The target is a Rieske domain-containing protein from Bacteria candidate phyla.

Target sequence: MTAIRVPLADVAVGRPMLVEAEGARVVLVRVGDRVHALGDVCAHKGGPLSEGKLSGTRLACPWHGWMYDVRTGQCMFPGRGAAVASYAARMEGDDVLVELP

Starting minibinder sequence: SNYSPSELAQLFFEASAIVERMYKEQGNKKKAKLYEKFRKELKKLAKLLKKADDKNDEKLRKKYTKQLEAALDEVAAL

A model of the two together, with the target as the first chain:
């Protein structure tokens, strides 16, 4: 099990943040007091979710608007059934910890 | 979980509105106009499906469900 550690101050509420570590591209999303971590590569055509729009718990890819629930990584529109990875993430002191498989 | 066709249409309408706003904010007029079209179509389908449900009209429910599926296929094909 590999962990990514990111300063919590770097993760703004409502602003997706790209983290690249251990060969993985991960988007961090802070919604209220929770942090979610998803694979950054859109399941449709590989667009960067970290450059998309977050609205509540919904993150839209900037290329074609495929939208994911950040809590689960499931696509809710339009390609229902598609998904990106969802990683365990938590706040720990002044950091965010993300667990990679 | 399982959503009824009218619930799905409402969710898709809301999603398309968010995407339209994203493209407006990016200055992408072409994609914003495309998602304006989808948003209007999905809102209309959500209203029609709700009416079909309120009347328990199976024929109209099936008709508008097929139109919803076609609209979603069009979005997915982009």
């Amino acid at each position: 099990m590999t962990a990514i550690r990111v300063p919590l101050a770097d993760v703004a509420v409502g602003r997706p943040m790209l983290v690249e570590a251990e060969g993985a591209r991960v988007v961090l999303v802070r919604v209220g007091d929770r942090v979610h971590a998803l694979g950054d590569v859109c399941a449709h055509k590989g667009g960067p979710l970290s450059e998309g729009k977050l609205s509540g718990t919904r993150l839209a890819c900037p290329w074609h608007g495929w939208m994911y629930d950040v809590r689960t990584g499931q696509c809710m529109f339009p390609g229902r059934g598609a998904a990106v990875a969802s990683y365990a993430a938590r706040m720990e002191g002044d950091d965010v910890l993300v667990e990679l498989p | 979980s399982n959503y009824s066709p009218s619930e799905l249409a409402q969710l898709f309408f809301e999603a398309s509105a968010i995407v339209e706003r994203m493209y407006k904010e990016q200055g992408n007029k072409k994609k914003a106009k495309l998602y304006e079209k989808f948003r209007k179509e999905l809102k209309k389908l959500a209203k029609l499906l709700k009416k079909a449900d309120d009347k328990n009209d199976e024929k109209l429910r099936k008709k508008y469900t097929k139109q919803l599926e076609a609209a979603l296929d069009e979005v997915a094909a982009l």

All structures here are computer models, and the effects on binding are predicted from them rather than measured.

## Step 1: R21G + Y23V

In the binder's first helix, R21 lies against the like-charged target K53, while Y23 hydrogen-bonds to the target backbone from P62 to G65. The variant scores far below the starting sequence, which remains the parent. It cannot be placed reliably on the target. Glycine may weaken the helix and valine may lack the ring's reach, but their effects are not separated.

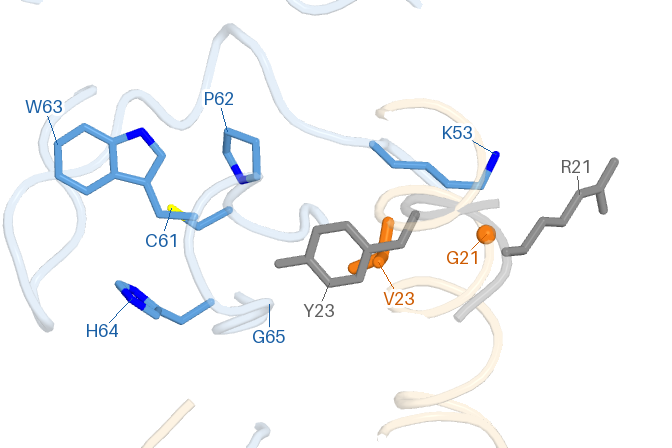
R21G + Y23V overlaid on the parent's pose, with old side chains gray, new ones orange, and target K53 and C61 to G65 blue. Only one of the repeated predictions is pictured each time, with dashes for its possible hydrogen bonds; some don't hold up in repeat predictions, and the text doesn't count them.

## Step 2: L78P

The binder's last residue, L78, grazes target H44 and H64. With proline, predicted binding is greatly reduced, so leucine stays. The binding mode becomes uncertain. Such light contacts hardly explain the loss, though proline may distort the chain's end.

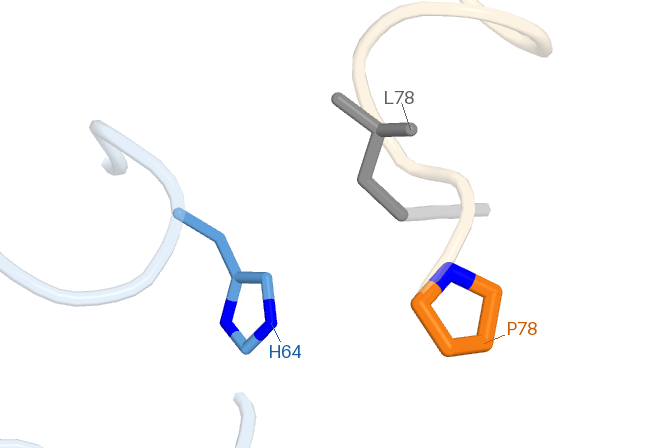
L78P beside target H64.

## Step 3: L42F + L72A

L42, in binder helix 2, only just reaches target F77, while L72 in helix 3 rests against target F77 and P78. The pair is predicted to be beneficial and enters the parent sequence. F42 now meets F77, and A72 keeps only light contacts. Binder L11 and F12 gain target M76 and P78 respectively, and binder D73 forms a salt bridge with target R80. Enlarging one side chain while shrinking the other may seat the target loop better.

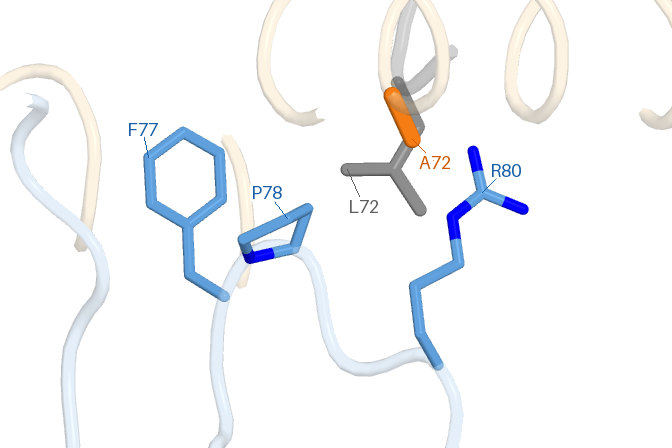
L72A with target F77, P78 and R80.

## Step 4: F12L + M22Q

In binder helix 1, F12 covers target F77 and P78, and M22 sits against target K53, A60 and P62. The predicted effect is strongly negative, and the pair is dropped. No dependable complex emerges. Losing an aromatic ring, putting an amide on a largely nonpolar patch, or both could be responsible.

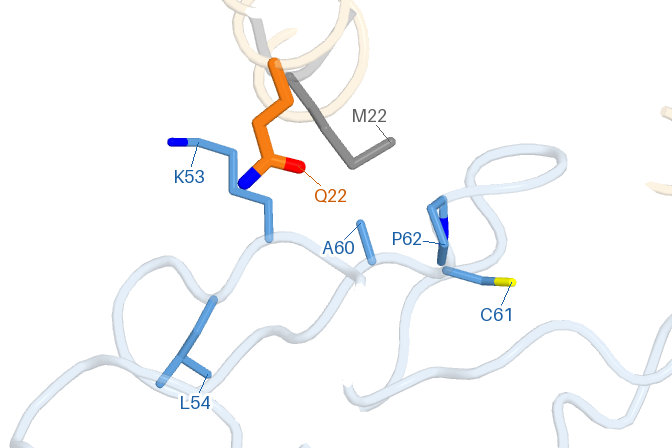
M22Q overlaid on the parent's pose, near target K53, A60 and P62.

## Step 5: L11E

L11, in binder helix 1, contacts target M76. Glutamate leaves predicted binding essentially unchanged and is not adopted. E11 only brushes target R58 and M76, suggesting that the leucine contact contributes little.

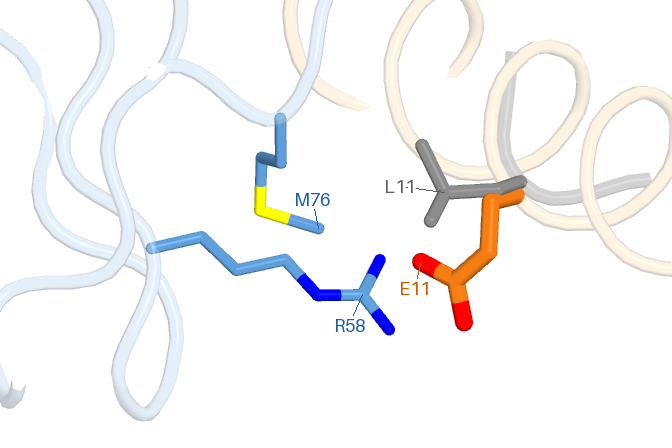
L11E with target R58 and M76.

## Step 6: E25W

E25, in binder helix 1, makes a salt bridge with target K53. Tryptophan is predicted to be highly deleterious, so glutamate remains. W25 finds no stable partner, binder I18 loses K53, and the bridge from binder D73 to target R80 disappears. The charge pair probably helps position the helix.

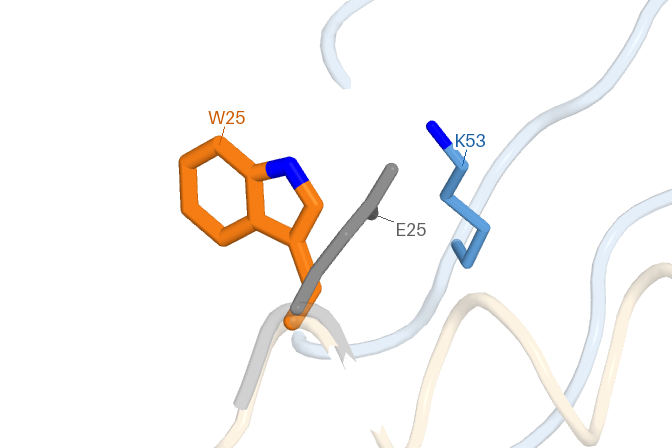
E25W beside target K53.

## Step 7: E14W + Y35Q

E14, in binder helix 1, pairs with the positive charge of target R58. Y35, in helix 2, contacts target F77 and hydrogen-bonds to the backbone of target H64. This variant scores far below the parent sequence and is set aside. W14 and Q35 merely skim R58 and F77 respectively. Either the lost salt bridge or the lost aromatic packing could account for the drop.

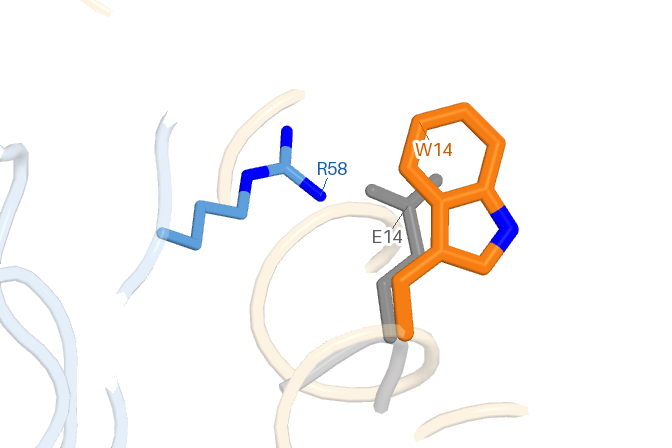
E14W beside target R58.

## Step 8: K31L

K31, in binder helix 2, donates a hydrogen bond to the backbone of target W63. The substitution is predicted to be neutral, and lysine is kept. Leucine makes only faint contact with W63, while binder Y23 gains a bond to the backbone of target H64, which may compensate.

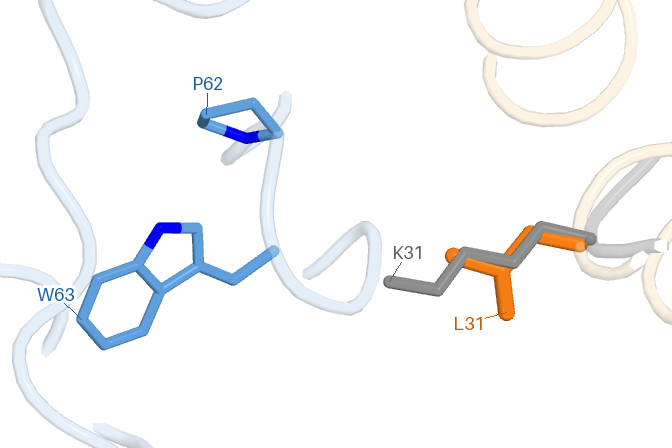
K31L with target P62 and W63.

## Step 9: Y35F

Binder Y35 has its ring against target F77 and its hydroxyl bonded to the backbone of target H64. Removing the hydroxyl improves predicted binding, and F35 joins the parent sequence. The ring retains F77, while binder R21 gains contact with target K53, and binder M22 with target G52 and C61. The ring seems to be the useful part, and releasing the hydrogen bond may let helix 1 settle closer.

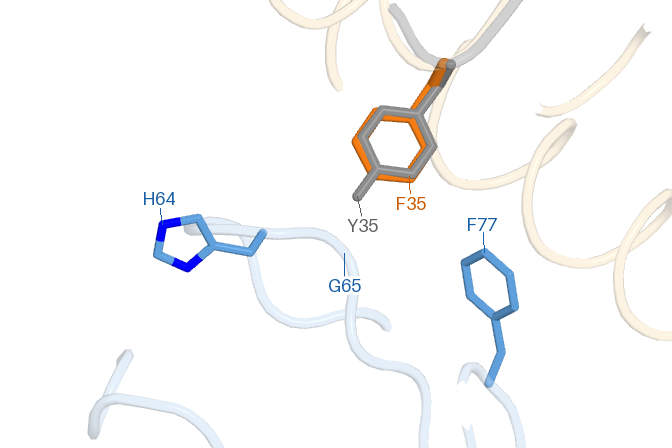
Y35F with target H64, G65 and F77.

## Step 10: F12L + K31I

Binder F12 lies over target F77 and P78, and binder K31 bonds to the backbone of target W63. Predicted binding is sharply reduced, and neither substitution is kept. The model gives no trustworthy placement. Since position 31 tolerates leucine and F12L also features in step 4, suspicion falls on the lost ring, although F12L is not tested alone.

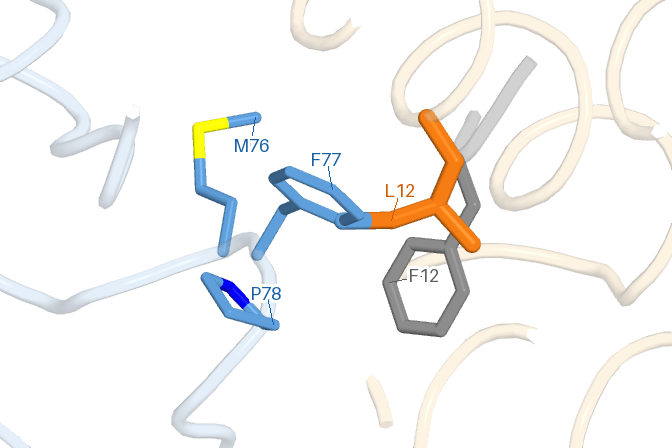
F12L with target M76, F77 and P78.

## Step 11: L78F

The binder's terminal L78 now leans on target H64 and uses its backbone to hydrogen-bond with target H44 and K45. Phenylalanine scores about level with the parent sequence, which stands. F78 keeps the H64 contact without those bonds, so a larger hydrophobic group appears to offer no net gain.

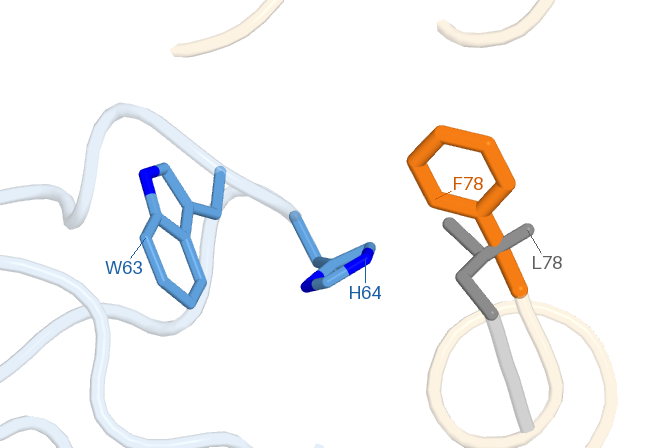
L78F with target W63 and H64.

## Step 12: K31L

In the parent sequence carrying F35, K31 still bonds to the backbone of target W63. The predicted effect of leucine is again negligible, and it is not retained. L31 just grazes W63, and this time no new bond appears, suggesting that the lysine's is dispensable.

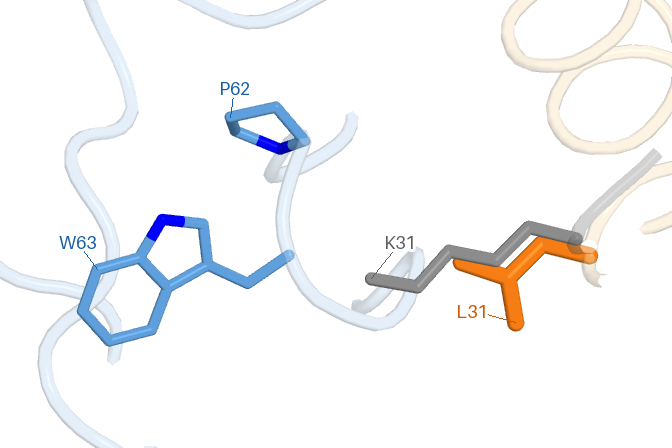
K31L near target P62 and W63.

## Step 13: R21E + Y23F

Binder R21 holds a positive charge against target K53, while binder Y23 contacts target P62 and bonds to the backbone from there to G65. The variant scores above the parent sequence and replaces it. E21 lies against K53, and F23 against target W63 and H64. Binder Q26 gains a bond to the P62 backbone, and binder V19 reaches target F77.

Relief of charge repulsion may help, though E21 shows no salt bridge, and ring packing may stand in for the hydroxyl's bonds. Unlike step 1, this pair preserves both an aromatic ring and a helix-friendly residue. Neither substitution can be credited alone.

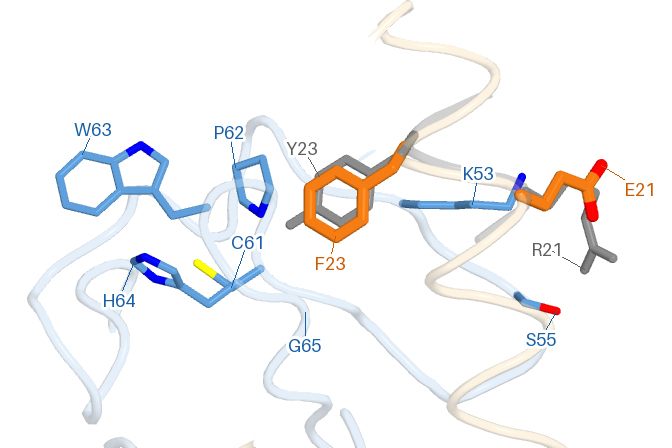
R21E + Y23F with target K53, S55 and C61 to G65.

## Step 14: K31L

With F23 in place, binder K31 continues to bond to the backbone of target W63. Predicted binding is once more about unchanged, and K31 stays. Leucine has little contact with W63, reinforcing the inference that this bond matters little.

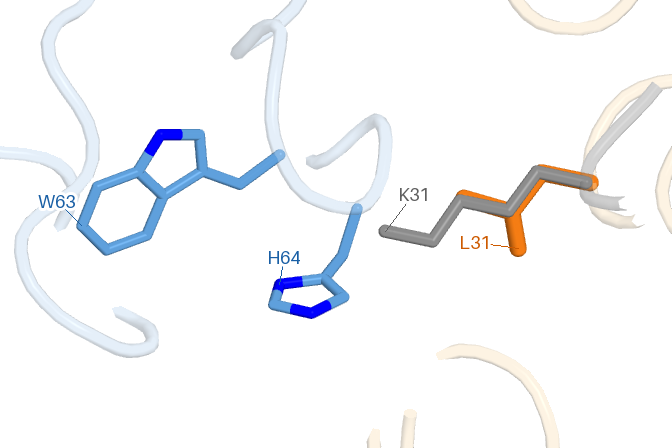
K31L with target W63 and H64.

## Step 15: F12Y

Binder F12 rests on target F77 and P78. Tyrosine is predicted to be neutral and is not carried forward. Y12 keeps the F77 contact and hydrogen-bonds to the P78 backbone. That bond may only repay the cost of removing water from the hydroxyl.

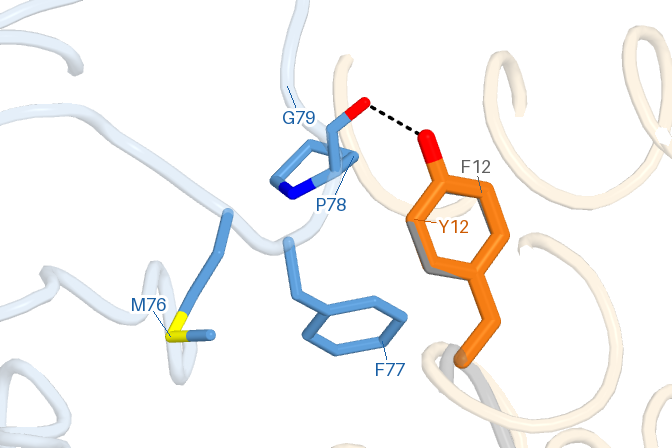
F12Y with target M76 to G79.

## Step 16: M22E + D73E

Binder M22 nestles among target K53, A60, C61 and P62, while D73 in binder helix 3 pairs with target R80. The predicted effect is strongly negative, so the parent sequence stands. No clear binding mode is found. Burying a charge at position 22 is a plausible cause, echoing the polar substitution in step 4, but the longer acid at 73 may also contribute.

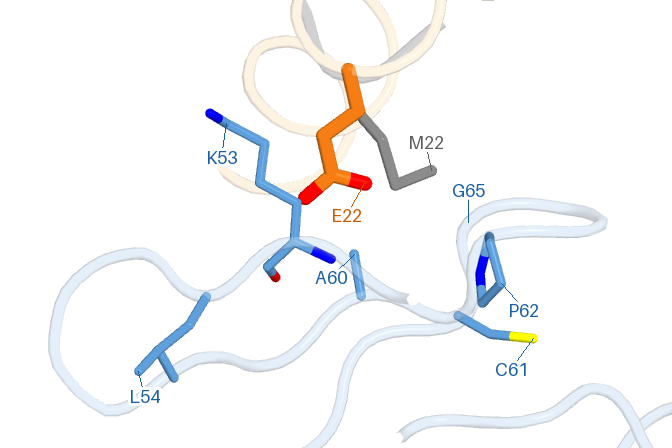
M22E overlaid on the parent's pose, near target K53, A60, C61 and P62.

## Step 17: E21Q + Q26M

In binder helix 1, E21 contacts target K53 and Q26 bonds to the backbone of target P62. The variant scores on a par with the parent sequence and is not adopted. Q21 scarcely reaches K53, M26 rests against P62, and binder D73 loses its bridge to target R80. New nonpolar contact may offset the lost polar interactions.

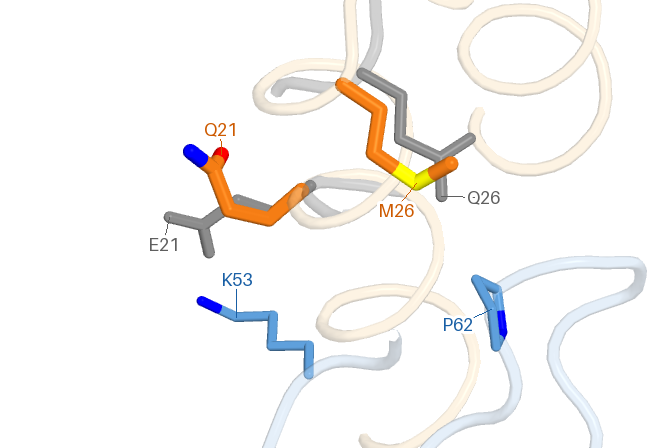
E21Q + Q26M with target K53 and P62.

## The resulting design

The best design comes from step 13. It carries R21E + Y23F + Y35F + L42F + L72A and scores far above the start.

Final sequence: SNYSPSELAQLFFEASAIVEEMFKEQGNKKKAKLFEKFRKEFKKLAKLLKKADDKNDEKLRKKYTKQLEAAADEVAAL

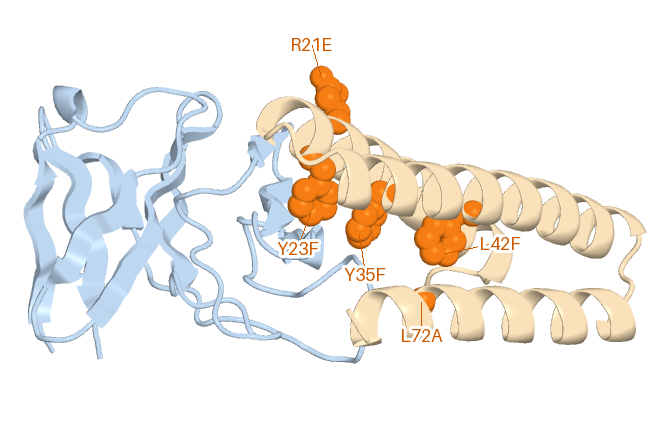
The final complex, with the target pale blue, the binder pale orange and side chains that differ from the start as orange spheres.

## What the target wants from a binder

The predictions favor aromatic rings at binder positions 12, 35 and 42 around target F77, with F42 accompanied by a small residue at 72. They also favor phenylalanine at 23 against target W63 and H64, and methionine at 22 on target A60 to P62. Acids suit the target's basic residues. The clearest case is binder E25 with target K53, while the evidence for E21 near K53 and E14 with target R58 comes from paired substitutions.

Binder positions 11 and 31 appear more forgiving, and 78 accepts leucine or phenylalanine. The predictions argue against proline at 78 and against trading the acid at 25 for a bulky hydrophobe. Less directly, they also disfavor polar residues at 22 and the loss of the rings at 12, 23 and 35.